The antibody in this run covers a mixed patch on an HPr domain-containing protein from Lachnospiraceae. On one side lie strands bearing aspartates and a tyrosine, on the other a helix with neighbouring leucines, and between and around them run polar loops. Every structure and every effect on binding described here comes from computation, not from experiment.

The target sequence is: MGVKVLLDSVEKVRDFIDITRSAPYDIDLISGRNTYLDAKSLLGVLSCDCRKPLLLDVHAELEERAEFMSRIEKYVVA

The starting antibody Fv is: VH: QVQLQQSGAELMKPGASVKISCKATGYTFTSYKMAWVKQRPGHGLEWIGEIYPRRGYANYNEKFKGKATFTADTSSNTAYMQLSSLTSEDSAVYYCARRQRSSSALDYWGQGTTLTVSS VL: DIQMTQTTSSLSASLGDRVTISCRASQDIYYSLNWYQQKPDGTVKLLIYYAKDLQSGVPSRFSGSGSGTDYSLTISNLEQEDIATYFCQQTELLPYTFGGGTKLEIK

Backbone model:
């Protein structure tokens, strides 16, 4: 379900947002147990501690999810 | 075809609690976040927060933490908002609204539920 | 919190007119701005999302523009059914916030 990404520079965040904003589905950043932020929001992502991996919840079906994962592959950790 | 049908108007006394329902039809309830919005004359629209029914995740506007609690019943495709410790400040029209999957926008709104809290 | 300001609280215009409703954010919101129409009976519809993208089923006489902190909704060729209150909303930073609304009247 979730995937971890590392976005430890402003350049990486901007490039990542270009990918997430093009997606026709929700993508959440999971913050704490019951809190989430919009992964399409530049200020939302920058408000996270980007020095650490961020957990994403990609609200896509299998084929679309695989496409998204391919586009963000260089940010994925673990 | 998408419809959000809210429960009817409520007249409540201060200190009570109320639970407003929002029944969703015409789409896959668990695939979309549901937002709640407060409207009072002179205060415009206020975003209370949202819930993702599939996961049970909720985001609350800090102003409404402790006041509002969101739940969702995926077996009945119904979202709920409970308001506790009612005061006259809680008198308002409350909307549920579906959040688009592709954006942050609220593309379908319920008809609104009027809450009156009288002393 | 990001404050959203609609300086004009009401507008009067004639049928066929072009009207522009302004919305200003207290800080850059990077196009994360939506426009809504609330009819007098309380019915709310999404018009524009992501500053300029027209929602399906919304007439093309509605358009959105702007960037940074300054955004606008334009209604060309004003029609009777456009009598409503118009709200902007930012969704760049929690808590999401709405402008105070602009009531549009004909004549």
């Amino acid at each position: 379900m979730g995937v971890k990404v590392l976005l430890d520079s402003v350049e990486k965040v901007r490039d990542f947002i270009d990918i997430t904003r093009s997606a026709p589905y929700d993508i959440d950043l999971i913050s704490g147990r019951n809190t989430y932020l919009d992964a399409k929001s530049l200020l939302g992502v920058l408000s996270c501690d980007c020095r650490k991996p961020l957990l994403l919840d990609v609200h896509a079906e299998l084929e679309e999810r695989a496409e998204f994962m391919s586009r963000i592959e260089k940010y994925v950790v673990a | 075809q998408v419809q959000l049908q809210q429960s009817g108007a409520e007249l409540m006394k201060p200190g009570a609690s109320v639970k407003i329902s929002c029944k969703a039809t015409g789409y896959t309830f668990t695939s979309y976040k549901m937002a709640w919005v407060k409207q009072r004359p002179g205060h415009g629209l206020e975003w209370i927060g949202e819930i993702y029914p599939r996961r049970g995740y909720a985001n609350y506007n800090e102003k409404f933490k402790g006041k509002a609690t969101f739940t969702a019943d995926t077996s009945s495709n119904t979202a709920y908002m409970q308001l506790s410790s009612l005061t006259s400040e809680d008198s308002a029209v409350y909307y549920c609204a579906r959040r688009q999957r592709s954006s942050s926008a609220l593309d379908y709104w319920g008809q609104g539920t009027t809450l009156t809290v009288s002393s | 919190d990001i404050q959203m300001t609609q300086t004009t609280s009401s507008l009067s215009a004639s049928l066929g007119d072009r009207v522009t409703i302004s919305c200003r954010a207290s800080q850059d919101i990077y196009y994360s701005l939506n426009w809504y129409q609330q009819k007098p009976d309380g019915t709310v519809k999404l018009l524009i999302y992501y500053a300029k993208d027209l929602q399906s089923g919304v007439p093309s006489r509605f358009s959105g523009s702007g960037s940074g902190t300054d955004y606008s909704l334009t209604i060309s060729n004003l029609e009777q059914e456009d009598i409503a209150t118009y709200f902007c909303q930012q969704t760049e930073l929690l808590p999401y916030t709405f402008g105070g609304g602009t009531k549009l009247e004909i004549k």

Heavy-chain residues carry the prefix H: and light-chain residues L:, numbered sequentially along each chain instead of by an antibody scheme. Residues without a prefix belong to the target, so H59 is a target histidine.

In the starting model, the heavy chain lies over the strands. H:K33, H:R55 and H:R99 form salt bridges with D28, D57 and D38, respectively, while CDR-H2 gathers around Y36 and H59. The light chain meets the helices at R21, L42 and L43. Each variant is made from the best design so far and compared with it.

What happens when H:Y52F and L:Y50H go in together? Predicted binding is essentially unchanged, and neither mutation is kept. In CDR-H2, H:Y52 rests against H59 and hydrogen bonds to it. Phenylalanine keeps the ring contact but has no hydroxyl for the bond. In CDR-L2, histidine fails to take over the hydrogen bond from L:Y50 to R21. Meanwhile H:R55 settles against H59, and H:Y57 gains hydrogen bonds to D28 and H59. These gains may offset the losses, though the pair could also hide opposing effects of its two mutations.

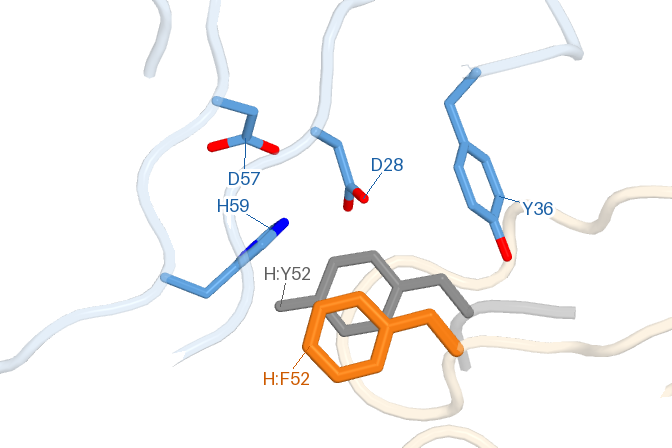
H:Y52F with target residues D28, Y36, D57 and H59, showing the old side chain in gray, the new one in orange and the target's residues in blue. Throughout, dashed lines are the polar contacts of just the one model drawn; the description keeps to bonds found in a majority of the models.

How does H:Y52V fare on its own? It too leaves predicted binding about where it was, so the starting design stays. The small, branched valine gives up contact with H59 and leans on Y36 instead. Elsewhere, H:Y57 gains a hydrogen bond to D57, and the backbone of H:R101 gains one to K40. In this setting, the interface seems able to trade the tyrosine's contacts for others.

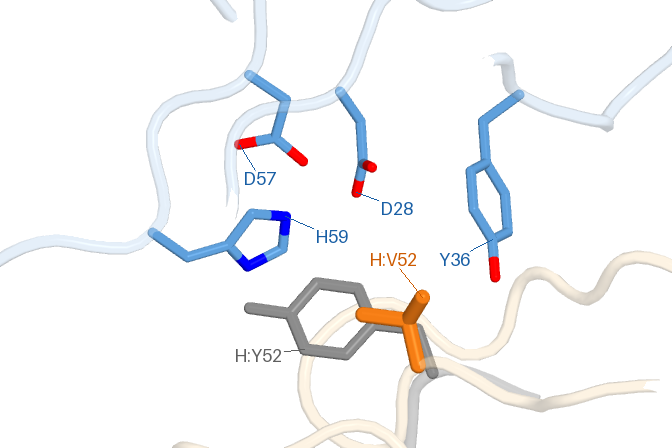
H:Y52V with target residues D28, Y36, D57 and H59.

What does H:K33A do? Predicted binding is sharply reduced, and the mutation is dropped. This CDR-H1 lysine pairs its charge with D28 and lays its side chain against Y36. Alanine can neither balance the charge nor reach as far. The variant cannot be placed reliably on the target, so its contacts are unknown, but as a lone mutation it suggests that the lysine is an anchor.

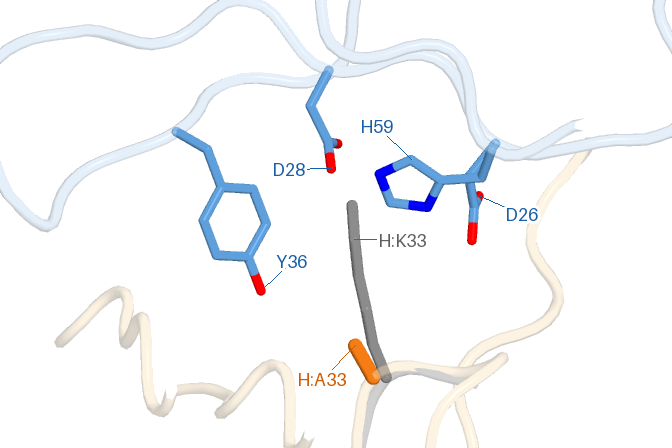
H:K33A, laid onto the earlier design's pose, with target residues D26, D28, Y36 and H59.

What about H:Y52T combined with L:E92I? The pair brings a large reduction in predicted binding and is discarded. No dependable binding geometry emerges. Before the change, L:E92 in CDR-L3 nestles against S41 and L43, hydrogen bonding to S41 through its own backbone and to the backbone of L42 and L43. A carboxylate suits exposed backbone amides at the start of a helix, whereas an isoleucine side chain cannot hydrogen bond at all. Since position 52 has tolerated the similarly sized valine, suspicion falls on losing the glutamate. Still, threonine also replaces the ring that met H59, and neither mutation is tested alone.

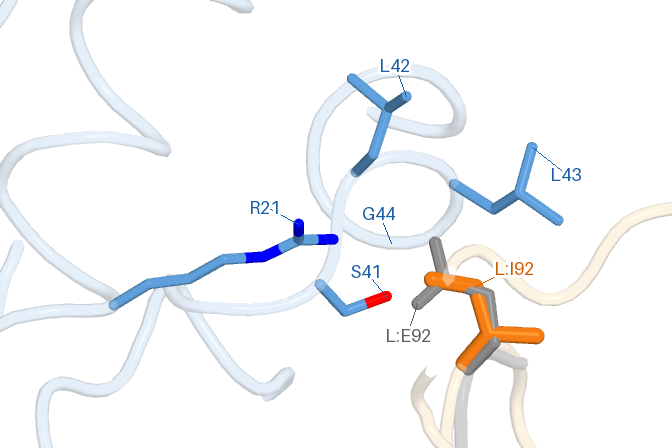
L:E92I, laid onto the earlier design's pose, with target residues R21, S41, L42, L43 and G44.

Where do H:R99P and L:Y50R lead? Predicted binding is greatly reduced, with no trustworthy model of the complex, and both are left behind. Proline removes the salt bridge from H:R99 to D38 and restricts the backbone at the base of CDR-H3. On the light chain, arginine puts a positive charge where tyrosine had hydrogen bonded to R21, itself positive. Either change could plausibly do harm, and this variant cannot separate them.

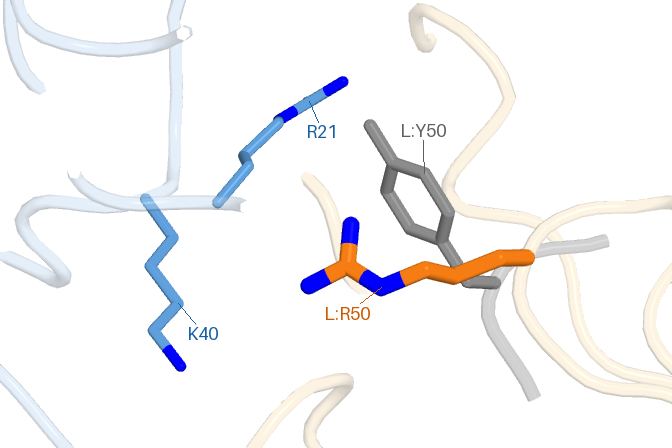
L:Y50R with target residues R21 and K40.

What is the effect of L:Y30M? There is no clear change in predicted binding, and the tyrosine stays. Its ring, in CDR-L1, lies across L42 and L43, while methionine holds on to L42 only. A flexible nonpolar side chain appears to be an adequate partner for this greasy patch, even with less coverage.

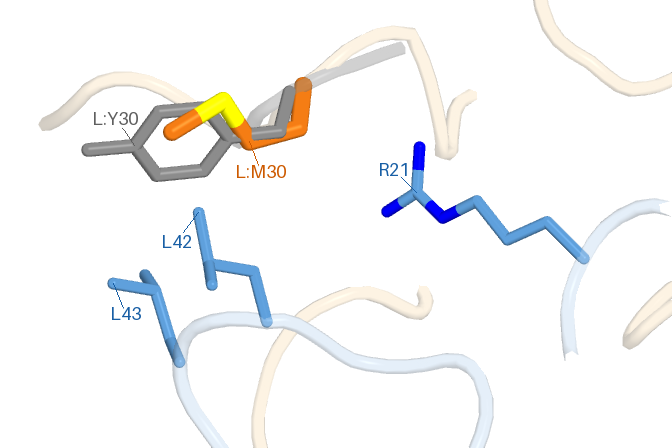
L:Y30M with target residues R21, L42 and L43.

How does the design respond to H:A58I? Predicted binding is improved, and this variant becomes the best design so far. The alanine, in CDR-H2, makes a backbone-to-backbone hydrogen bond with N34, yet the isoleucine has no lasting contact with the target. The gains appear elsewhere: H:Y57 hydrogen bonds to D57, and L:E92 comes up against L42. The larger side chain may act indirectly, by adjusting the loop or the way the antibody sits, but the contacts do not establish that.

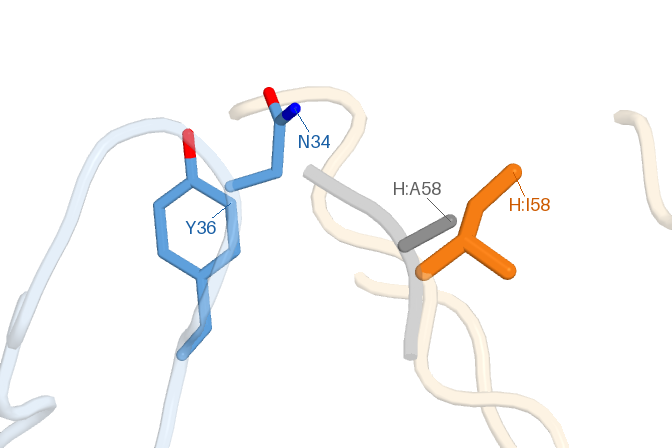
H:A58I with target residues N34 and Y36.

With H:I58 in place, what does H:Y52F do alone? It gives improved predicted binding and is carried forward. The ring stays against H59, and the hydrogen bond is lost. One possible reading is that the hydroxyl does not repay the cost of shedding its water, so a plain ring serves better. The same mutation made no difference as part of the first variant, but that one had L:Y50H and lacked H:I58, and either could account for the contrast.

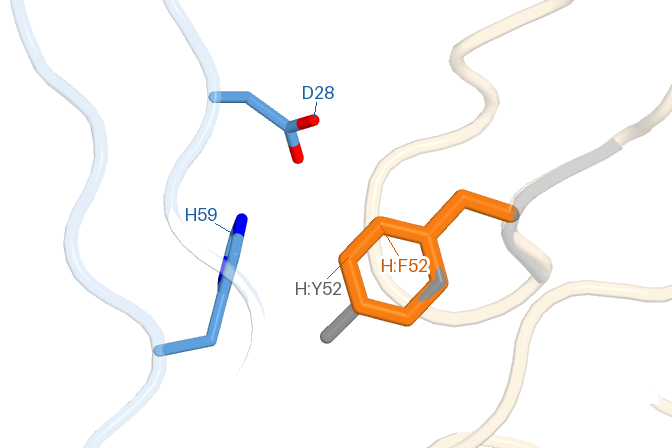
H:Y52F with target residues D28 and H59.

How does H:R55N turn out? Predicted binding is reduced, so the arginine remains. From CDR-H2, it forms a salt bridge with D57 and lies alongside H59. The shorter, neutral asparagine loses the salt bridge and only grazes H59. Nearby, H:Y57 loses its contact with D28 and its hydrogen bond to D57. Charge and reach probably both matter here, and the arginine may also help hold the neighbouring tyrosine in place.

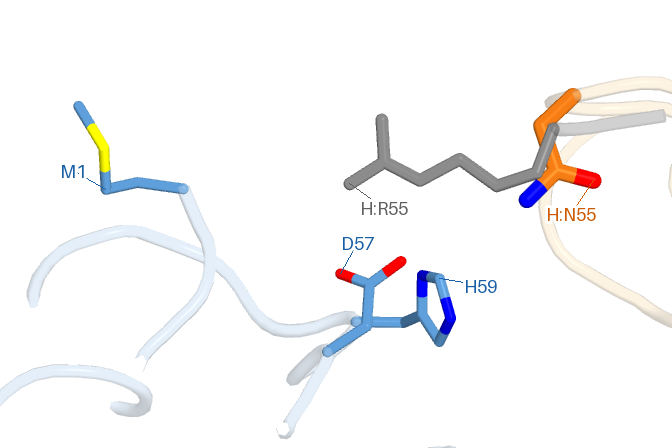
H:R55N with target residues M1, D57 and H59.

What comes of H:F52V in the current design? The result is reduced predicted binding, and phenylalanine is retained. As before, valine contacts Y36 instead of H59. H:Y57 gains contact with N34 but loses it with D28, and H:R55 comes away from H59. Valine matched tyrosine in the starting design, but here it is compared with phenylalanine, which has already outdone tyrosine. Taken together, these variants suggest that a nonpolar ring is the most useful partner for H59 among those tried.

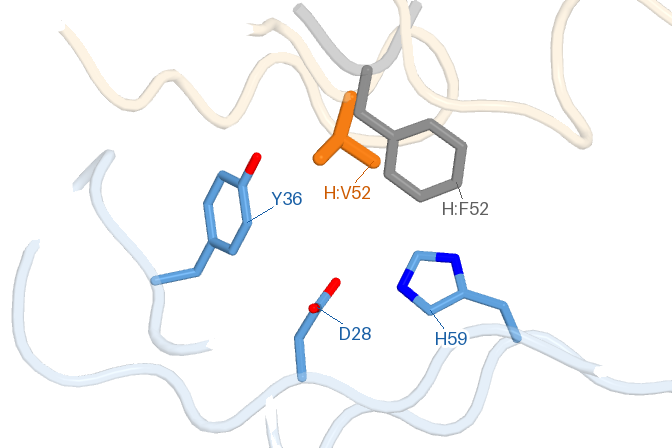
H:F52V with target residues D28, Y36 and H59.

What does H:I58V change? Predicted binding is reduced, and the variant is set aside. Valine is just one carbon smaller, and both side chains merely brush N34 and Y36. The visible difference is next door, where H:Y57 loses contact with D28. That fits the idea that position 58 works through the surrounding loop, without proving it.

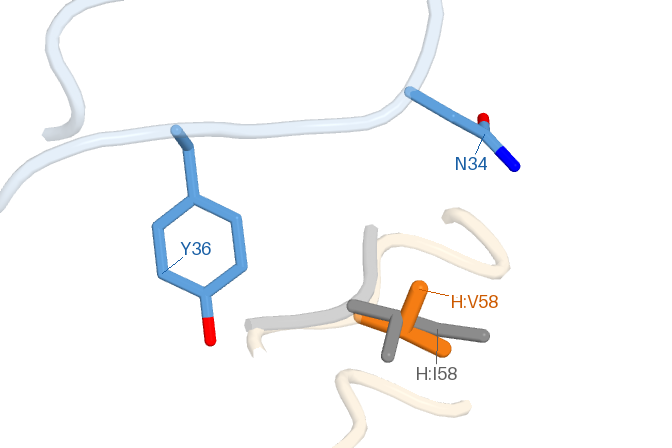
H:I58V with target residues N34 and Y36.

What happens with H:S104A, in CDR-H3? Predicted binding is improved, making this the new best design so far. The serine has no regular partner on the target, and the alanine only just reaches D38. In the same loop, H:R99 adds a salt bridge with D26. There are losses too: H:E50 no longer hydrogen bonds to Y36, H:N59 stops resting against that ring, and H:Y57 leaves I30. Removing the hydroxyl may let CDR-H3 settle so that its arginine serves both D26 and D38, a gain that could outweigh the rest.

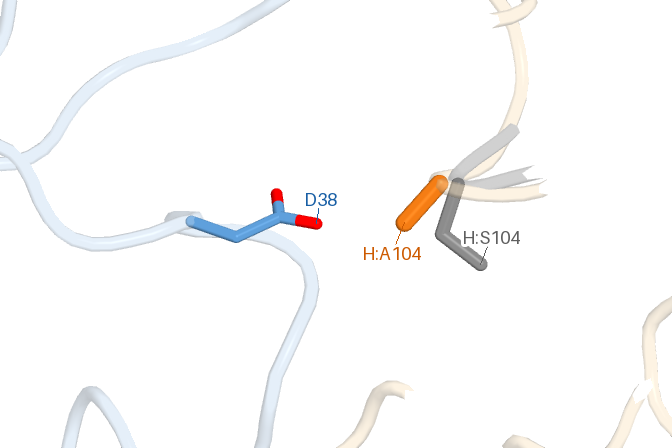
H:S104A with target residue D38.

How does H:I58T compare? It shows reduced predicted binding, so isoleucine stays. Each residue makes only glancing contact with Y36, and the contacts offer no explanation. Threonine and valine both branch near the backbone as isoleucine does, which suggests that branching alone is not enough.

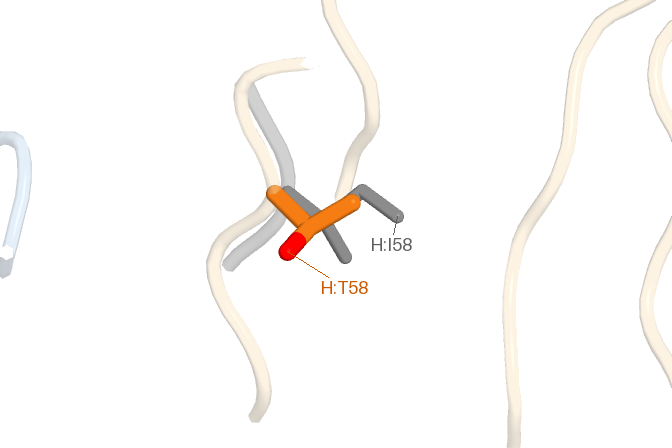
H:I58T, with no target residue close enough to be drawn.

What follows from H:S31D? Predicted binding is effectively unchanged, and the mutation is not adopted. This CDR-H1 position is at the fringe of the interface, where serine and aspartate alike only skim D26. A new negative charge near an aspartate might be expected to repel, but the side chain is probably too distant or too exposed to water for that to matter.

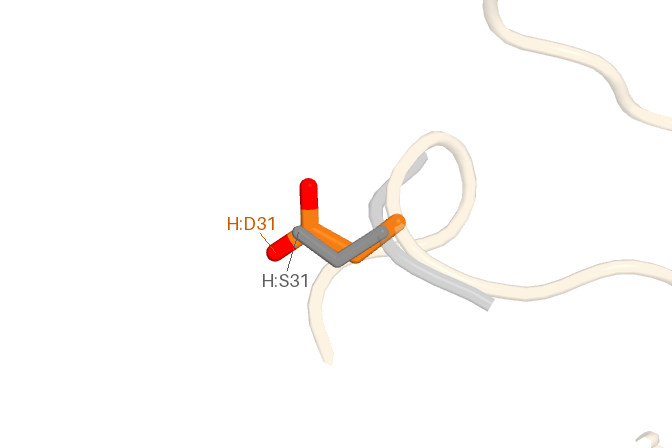
H:S31D, with no target residue close enough to be drawn.

What do H:E50Q and L:Y30F do as a pair? Together they give improved predicted binding, and both are kept. By this stage H:E50, in CDR-H2, has no persistent target contact, and glutamine makes none either. L:F30 preserves what the tyrosine did, covering L42 and L43 and hydrogen bonding to R21 through its backbone. In CDR-H3, H:S102 regains contact with P24. Removing a negative charge near an acidic surface could help, as could a less polar ring beside the leucines, but neither mutation can be given the credit alone.

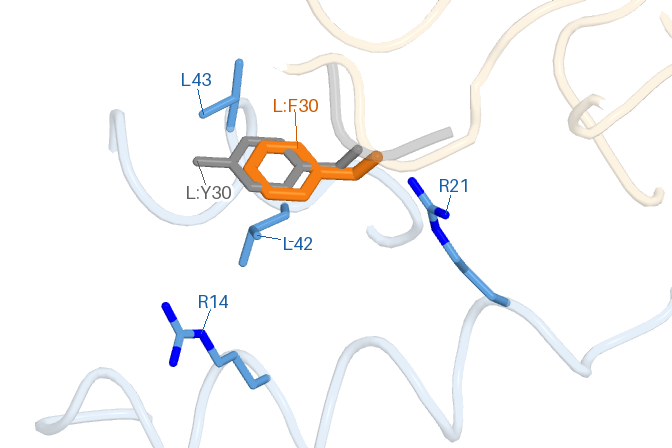
L:Y30F with target residues R14, R21, L42 and L43.

What does H:I58H bring? Predicted binding is sharply reduced, and isoleucine is kept. Histidine, like isoleucine, has only marginal contact with N34 and Y36, so the contacts do not account for so large a drop. A flat, polar ring may simply be a poor fit for this part of the antibody.

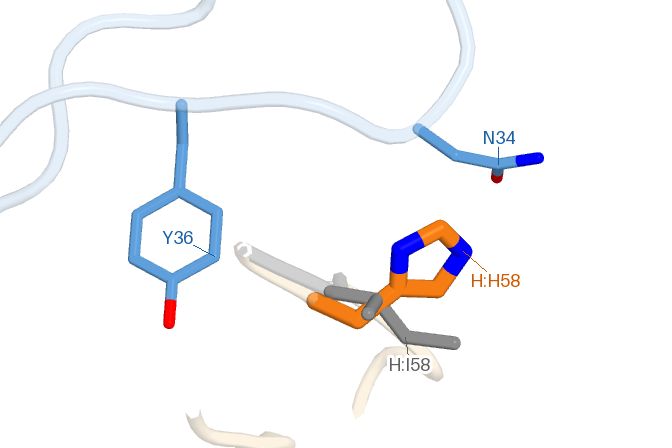
H:I58H with target residues N34 and Y36.

The best design overall carries H:E50Q, H:Y52F, H:A58I, H:S104A and L:Y30F. Its predicted binding is greatly improved over the start, and its interface is modelled with confidence.

Its sequence is: VH: QVQLQQSGAELMKPGASVKISCKATGYTFTSYKMAWVKQRPGHGLEWIGQIFPRRGYINYNEKFKGKATFTADTSSNTAYMQLSSLTSEDSAVYYCARRQRSSAALDYWGQGTTLTVSS VL: DIQMTQTTSSLSASLGDRVTISCRASQDIFYSLNWYQQKPDGTVKLLIYYAKDLQSGVPSRFSGSGSGTDYSLTISNLEQEDIATYFCQQTELLPYTFGGGTKLEIK

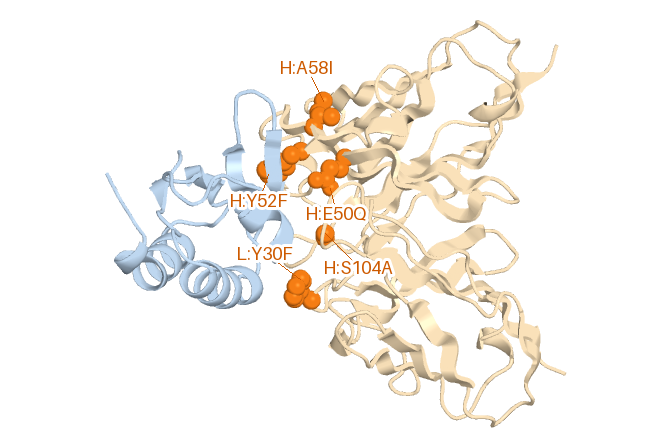
The whole final complex, with the target in pale blue, the binder in pale orange and the side chains that differ from the start as orange spheres.

Against this target, the predictions favor long, positively charged side chains facing the aspartates: H:K33 at D28, H:R55 at D57, and H:R99 at D26 and D38. Single mutations support the first two, while H:R99 was changed only in a pair. Aromatic rings fill in around them, with H:F52 against H59 and H:Y57 against D28, Y36 and D57. H:N59, H:R101 and H:S102 add hydrogen bonds involving backbone atoms, though their importance is untested.

At the helices, the models favor nonpolar cover for the leucines, supplied by L:F30 and L:L93, beside a polar anchor. That anchor is L:E92, which in the final model hydrogen bonds to S41 and the backbone of L42 and L43, and forms a salt bridge with R21. L:S32 also hydrogen bonds to R21.

Positions that hardly meet the target matter as well: the predictions prefer isoleucine at H:58 to alanine, valine, threonine and especially histidine, and alanine at H:104 to serine. They argue against trading H:K33 or H:R55 for short, neutral residues, or shrinking H:F52 to valine. With less certainty, because each was tried only in a pair, they also discourage threonine at H:52, a hydrophobic replacement for L:E92, proline at H:99 and a positive charge at L:50, facing R21.